A nanobody against ribosomal protein uL18

A phenylalanine sits on a strand of the target, beside a tyrosine, in a site made of strands and their adjoining loops. The target is the large ribosomal subunit protein uL18 from Gammaproteobacteria, and the binder is a 122-residue nanobody, numbered sequentially rather than by an antibody scheme. Every structure and effect described here comes from comparing computed interfaces, and none is measured.

Target sequence: MKHSSARERKVKKVRHRIAELGSLRLTVFRTPRHIYAQLFTADGSKVLTSASSVEKDVRKEIAAETSSGKINIAQKVGALLADRAKTLGIDRVAFDRSGYKFHGRVKALAEAVRENGVQC

Starting design, which is the first working design: DVQLVESGGGSVQAGGSLRLSCAASGRTSSIVVFAWFRQAPGKEREFVVAIERSEGDASYADSVKGRFTISVDNAKDTVYLQMNSLKPEDTAVYYCAALARLRTERLFFPYWGLGTQVTVSS

Folding the sequences together gives this model.
């Protein structure tokens, strides 16, 4: 006989809520120095996780490098967002360019998300 | 929560100017980025400009560089978009957006206004 643990029930509840809300959306805001990525529900009512270049750990990592371009920063933010999404049991998102063209930092972020195991 | 109210839209002839305002209220100290987007009928929403509130750094879409200027009055929690040398292609509903930090450092939530119509006639 198979028993459900509290951890297993919590994971199932999260997956059920995601299925009810439709495709999760990955959005981006970009300023000259920073890039912000958010993962939220299809209706936009709730942010599930995010990543940005303003975070202390990201800033420390960038400061420790001899040279760090804006593309490299976008890649780091994308990889971090993907890691956080996977921790929540999310492996697929719909990328919303948020009105930006798909190139440069926006493209680099999206590709880093894919390379780190989240389909988008 | 954050509320955004746009104003200043209207009709002008090509070559004219308009100034849009967006007044933020609510948890405005949490706002880190203000932005303007626009949507013409039958088109996707298009990025216009974003400004980082703390540094004043702004990034413009290529189609508006040199014609549009964003500014922030932090005392009034209000962002402005000065639009000069307007073209019929600038006709759209203009939306104010604000990226606000939630209670945790790494969660940000985008708030949107309801938009203001800008019409540029030839």
């Amino acid at each position: 006989m198979k028993h459900s643990s509290a951890r297993e029930r919590k994971v199932k509840k999260v997956r059920h809520r995601i299925a009810e809300l439709g495709s999760l959306r990955l959005t981006v805001f970009r300023t000259p120095r920073h890039i912000y990525a958010q993962l939220f529900t299809a209706d936009g009512s709730k942010v599930l996780t995010s990543a940005s270049s303003v975070e202390k750990d990201v800033r420390k990592e960038i400061a420790a490098e001899t040279s760090s371009g804006k593309i490299n920063i976008a890649q780091k933010v994308g990889a971090l967002l993907a890691d956080r999404a996977k921790t929540l049991g999310i492996d697929r998102v719909a990328f919303d360019r948020s009105g930006y063209k798909f190139h440069g930092r926006v493209k680099a972020l999206a590709e880093a998300v894919r390379e780190n195991g989240v389909q988008c | 929560d954050v509320q955004l109210v746009e104003s200043g839209g209207g009709s002008v002839q090509a070559g004219g100017s308009l100034r849009l305002s967006c007044a933020a209220s609510g948890r405005t100290s949490s706002i880190v980025v203000f932005a303007w987007f626009r949507q013409a009928p039958g088109k996707e929403r298009e990025f216009v400009v974003a400004i980082e509130r703390s540094e004043g750094d702004a990034s413009y879409a290529d189609s508006v560089k040199g014609r549009f200027t964003i500014s922030v009055d932090n005392a009034k929690d209000t962002v402005y978009l000065q639009m000069n040398s307007l073209k019929p292609e600038d006709t759209a509903v203009y939306y104010c957006a604000a990226l606000a930090r939630l209670r945790t450092e790494r969660l940000f939530f985008p708030y949107w206004g309801l938009g203001t119509q800008v019409t540029v006639s030839s």

Round 1. L99I and P110Q alter the binder's CDR3, where both original residues rest on the target's F29 and L99 also touches Y36. Carrying these substitutions, the binder is predicted to bind far more weakly than the working design, and the pair is discarded. No reliable pose emerges. Disturbing both neighbours of the aromatic ring may be responsible, but this round cannot separate their effects.

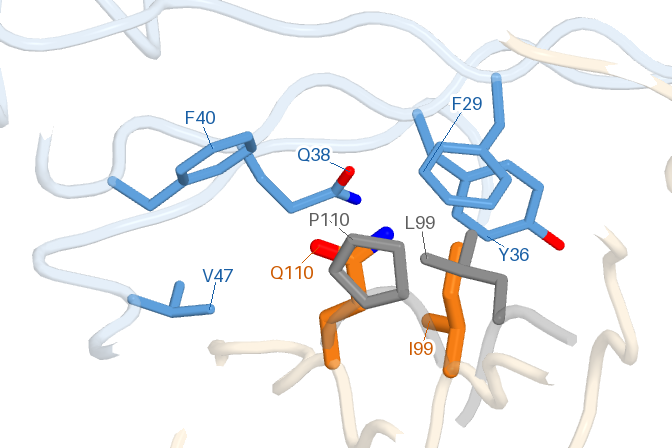
L99I and P110Q near target F29, Y36, Q38 and F40, with old side chains in gray, new ones in orange and target residues in blue. The close-ups each come from a single predicted structure, whose polar contacts are dashed; only those that persist from model to model count as bonds in the text.

Round 2. R106G removes a CDR3 arginine that lies against the target's E55 and similarly charged R84, while its backbone hydrogen-bonds to target S50. After the substitution, predicted affinity is about level with the working design, which stays as it is. Glycine keeps the backbone bond. The arginine side chain seems dispensable, perhaps because attraction and repulsion offset each other.

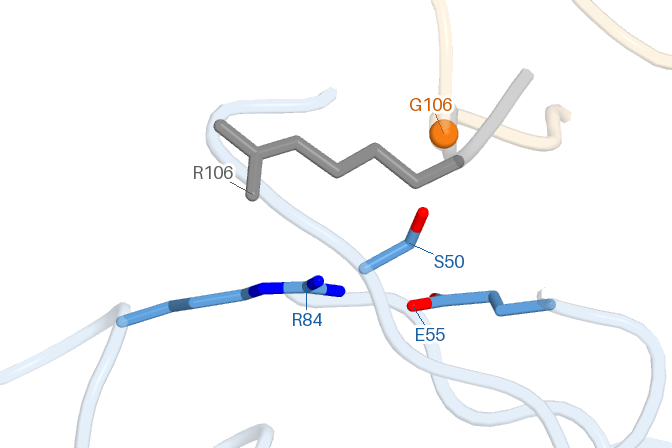
R106G beside target S50, E55 and R84.

Round 3. D57V and S59G change two CDR2 residues that contact the target's loop residue P32, with D57 also forming a salt bridge to R33. This variant is predicted to bind more tightly and becomes the working design. V57 still meets P32, G59 scarcely reaches it, and framework F37 gains contact with target Y100. A nonpolar neighbour may suit the proline well enough to outweigh the lost salt bridge, although neither substitution can be credited alone.

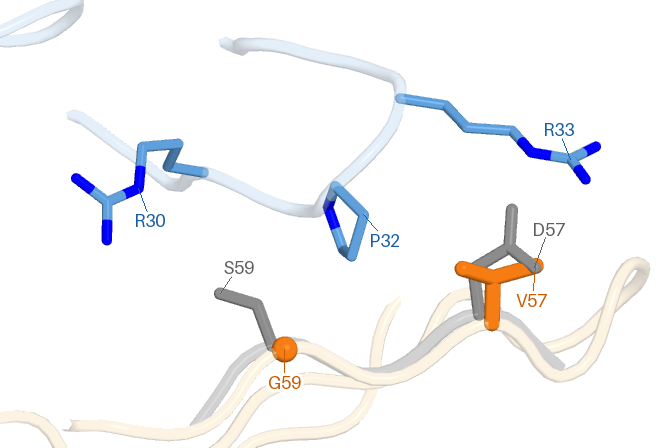
D57V and S59G beside target R30, P32 and R33.

Round 4. P110G replaces the CDR3 proline that rests on target F29. The prediction is a loss of affinity, so proline stays. Glycine leaves F29 and only grazes F40. The likely costs are a lost nonpolar contact and a more flexible loop.

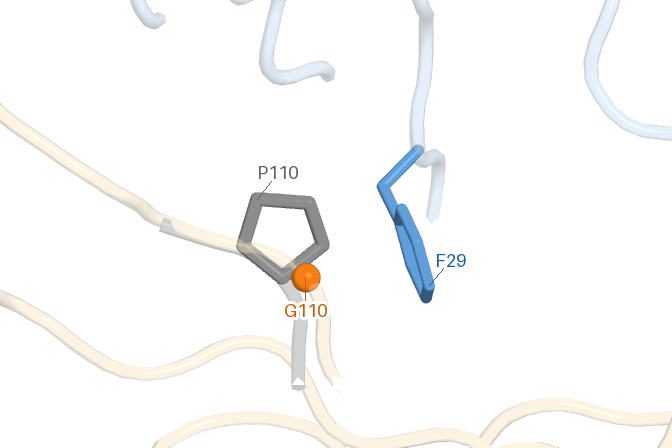
P110G beside target F29.

Round 5. F109R substitutes a CDR3 phenylalanine lying against the target's loop residues S45 and V47. Carrying it, the binder improves in predicted binding, and the working design takes up the change. Arginine keeps the V47 contact and hydrogen-bonds to the backbone of target G44 and S45, while binder L102 and L107 gain contacts with V47 and S50, respectively. The loop probably favors a side chain with a nonpolar stem and a tip that donates hydrogen bonds to backbone carbonyls.

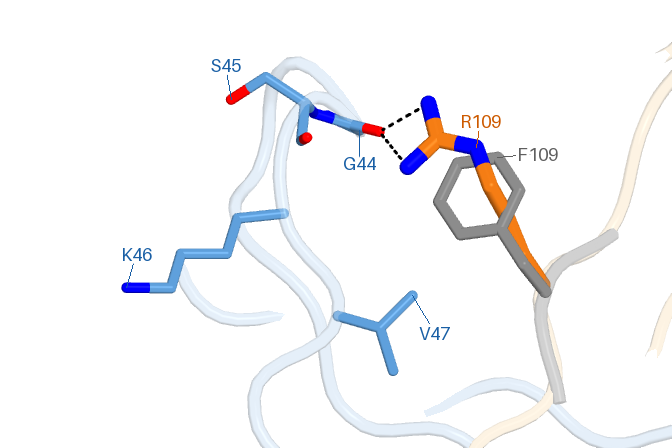
F109R against target G44, S45, K46 and V47.

Round 6. G59M enlarges a CDR2 residue that hardly touches target P32, and F108T replaces a CDR3 ring that contacts target Y36 and V54 and whose backbone bonds to S50. After these substitutions, the binder is expected to lose much of its affinity, and neither is kept. The complex cannot be modelled with confidence. Threonine may be too small to replace the ring, methionine may crowd its surroundings, or both.

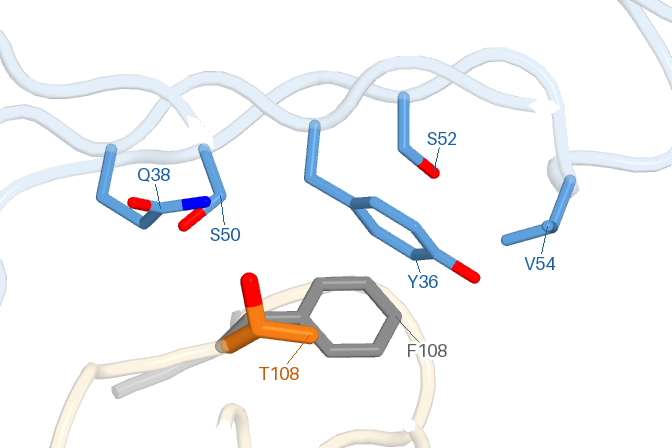
F108T laid onto the earlier design's pose, near target Y36, Q38, S50, S52 and V54.

Round 7. P110T acts on the CDR3 proline, which now touches target F29 and F40. The variant is predicted to bind less tightly than the working design and is set aside. Threonine retains F29 and hydrogen-bonds to target Q38, but gives up F40. Since glycine also fares worse, proline's ring and its restraint of the backbone probably matter more than an added polar contact.

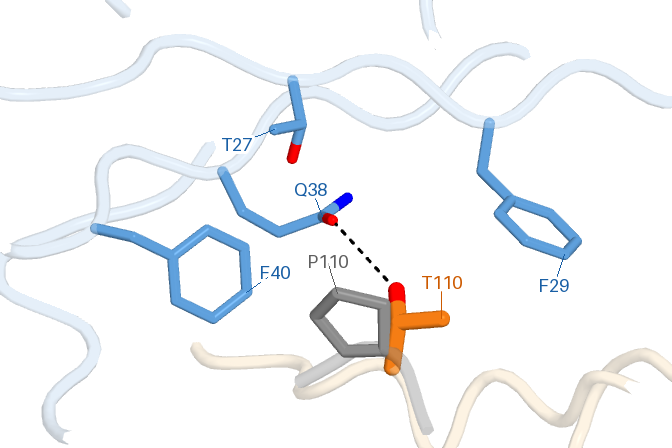
P110T among target T27, F29, Q38 and F40.

Round 8. L99I, on its own, reshapes the CDR3 leucine that contacts target F29, Y36 and Q38. Predicted affinity falls, and leucine is retained. Isoleucine keeps both aromatic contacts but loses Q38, while in CDR2, E52 and E55 no longer lie against target H34 and R33, respectively. The two side chains are isomers, so shape is the likely issue: branching next to the backbone seems to fit less well here.

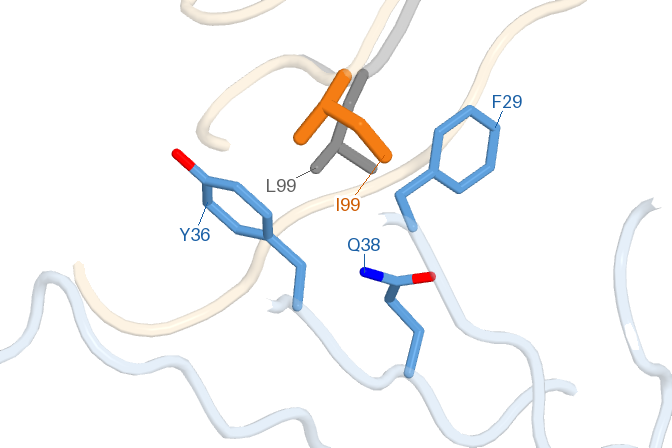
L99I against target F29, Y36 and Q38.

Round 9. F108L and R109L change adjacent CDR3 residues, the first touching target Y36 and V54, the second touching V47 and bonding to the backbone of G44 and S45. Carrying both, the binder is greatly impaired in predicted binding, and the working design stands. L108 keeps Y36 and its backbone bond to target S50 but loses V54, and L109 keeps only V47. Shorter reach and lost hydrogen bonds plausibly both contribute, in unknown shares.

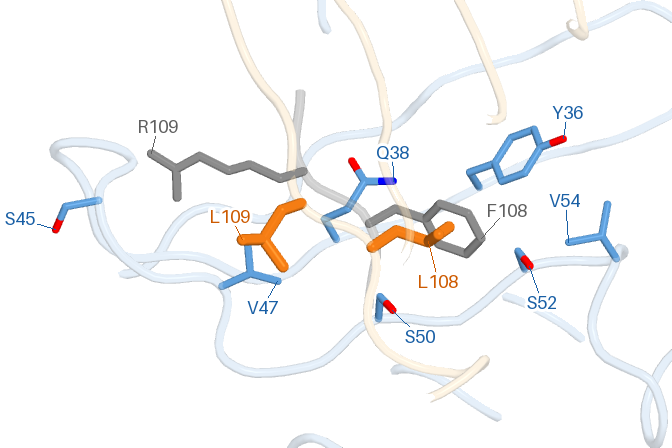
F108L and R109L near target Y36, S45, V47, S50 and V54.

Round 10. V33A shortens a CDR1 residue that lies on target T31 and Y36. After this substitution, the binder shows a predicted gain in affinity, and the variant becomes the working design. Alanine only brushes target F29 and T31. However, binder A35 now reaches F29, and binder E52 meets P32 and hydrogen-bonds to the backbone of R33. A few other contacts are lost, but the smaller side chain may let its neighbours settle into a better fit.

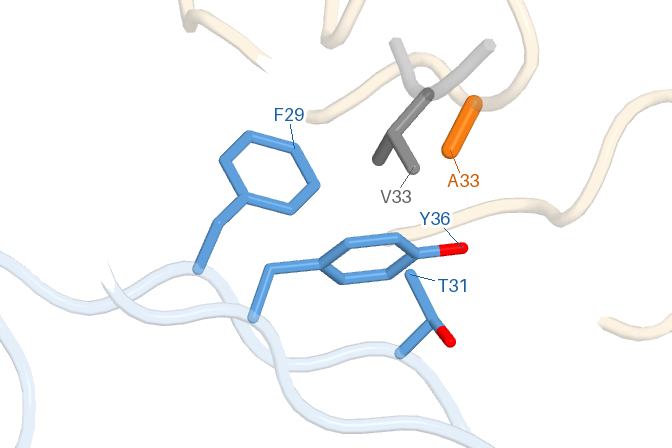
V33A beside target F29, T31 and Y36.

Round 11. V57W puts a large ring in place of the CDR2 valine on target P32. The variant is expected to bind about as tightly as the working design, so valine remains. Tryptophan touches both P32 and R33. The position apparently has room for bulk but gains nothing clear from it.

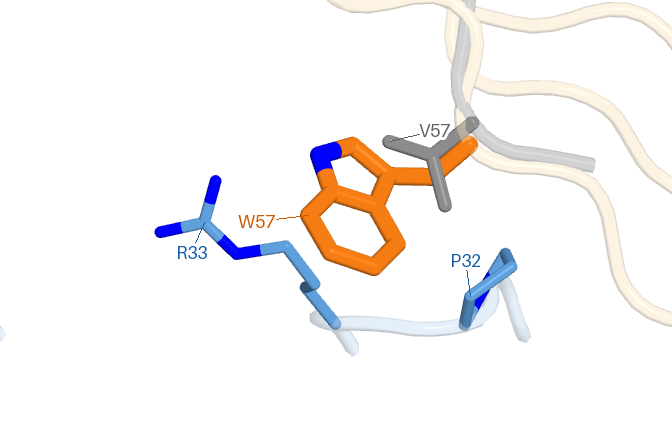
V57W beside target P32 and R33.

Round 12. A50I and E55Q both lie in the binder's CDR2, where A50 makes only faint contact with target R30 and P32, and E55 forms a salt bridge with R33. Together they lower predicted affinity and are not carried forward. I50 lies against target F29 and T31, and Q55 hydrogen-bonds to R33. Isoleucine may crowd the strand despite its added contacts, but its effect is not isolated from the loss of charge.

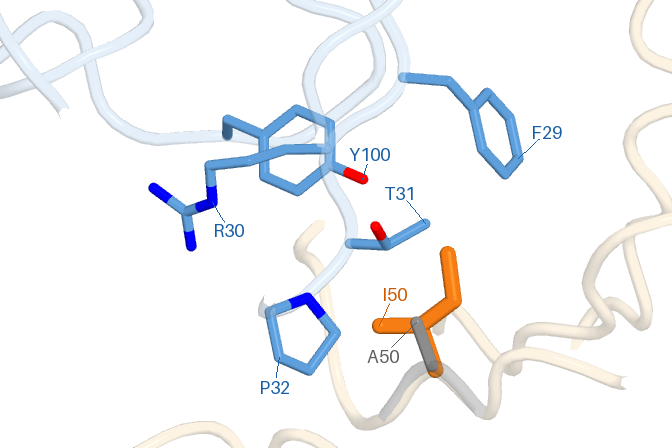
A50I near target F29, R30, T31, P32 and Y100.

Round 13. L107P replaces a CDR3 leucine that rests on target T49 and S50. Carrying it, the binder is essentially unchanged in predicted binding, and leucine is kept. Proline touches target V47 instead, while binder E105 hydrogen-bonds to the backbone of target K56 and approaches the like charge of target E55. This stretch of the loop seems able to trade one set of contacts for another.

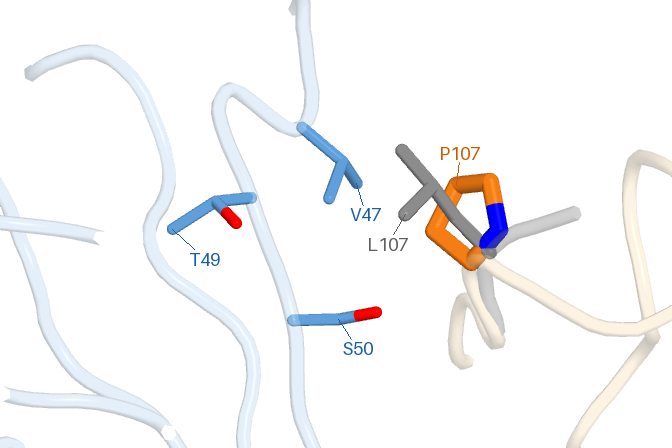
L107P beside target V47, T49 and S50.

Round 14. E55K reverses the charge of the binder's CDR2 glutamate that pairs with target R33. After the substitution, predicted affinity stays on a par with the working design, which is left unchanged. Lysine lies against R33 despite their shared positive charge. The salt bridge therefore appears to contribute little, which suggests, without proving it, that A50I is the costlier substitution in round 12.

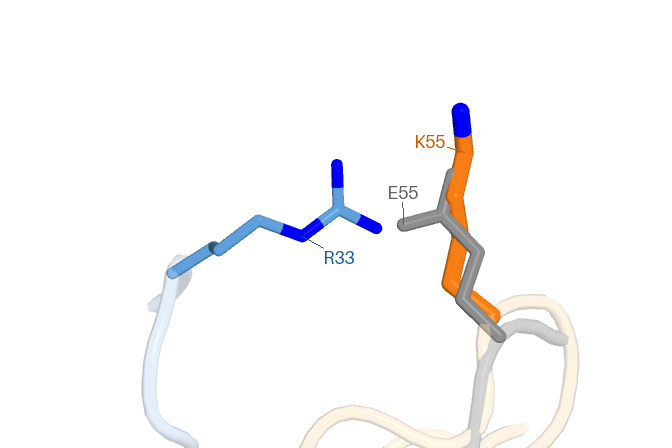
Binder E55K beside target R33.

Round 15. F108Y adds a hydroxyl to the CDR3 ring that contacts target Y36 and V54. The variant is predicted to bind about as tightly as the working design and is not adopted. Tyrosine keeps both contacts, and its backbone hydrogen-bonds to target Q38 and S50. The aromatic ring is probably the useful feature, with the hydroxyl merely tolerated.

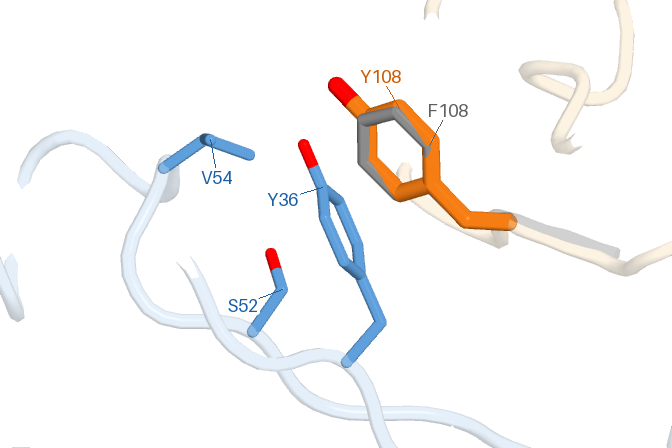
F108Y near target Y36, S52 and V54.

The best design overall is the one from round 10, carrying V33A, D57V, S59G and F109R. Its interface is modelled with confidence, and its predicted binding is far stronger than that of the starting design.

Final design: DVQLVESGGGSVQAGGSLRLSCAASGRTSSIVAFAWFRQAPGKEREFVVAIERSEGVAGYADSVKGRFTISVDNAKDTVYLQMNSLKPEDTAVYYCAALARLRTERLFRPYWGLGTQVTVSS

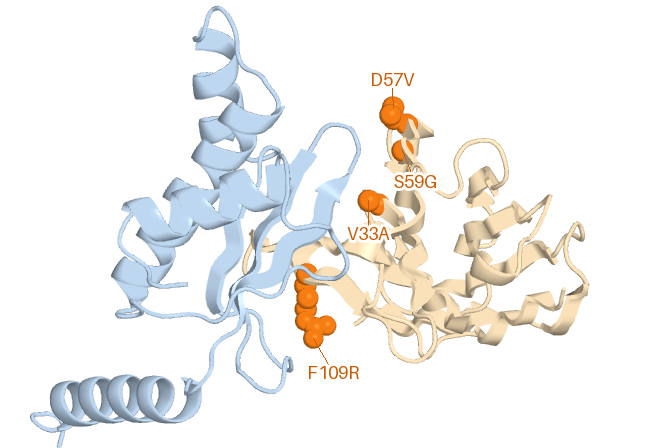
The final complex, with the target in pale blue, the binder in pale orange and side chains that differ from the start as orange spheres.

The predictions favor a binder whose CDR3 fits closely over the target's aromatic strand residues. This means leucine at 99 against F29 and Y36, proline at 110 near F29, Q38 and F40, and probably an aromatic ring at 108 across Y36 and V54. They also favor arginine at 109, which reaches the backbone of the target's G44 loop, and a small residue at binder position 33. Valine at 57 with glycine at 59 suits target P32 as a pair, and binder E52 bonds to target T31 and R33. The binder's framework residues F37, E44 and F47 meet the target loop from R97 to Y100, although their importance is untested.

Binder positions 55, 57, 106 and 107 tolerate some variation, and the salt bridges from 55 and 57 to target R33 appear dispensable. The predictions argue against isoleucine at 99 and against replacing P110. Less certainly, because these changes appear only in pairs, they argue against a smaller residue at 108, leucine at 109, and added bulk at 50 or 59.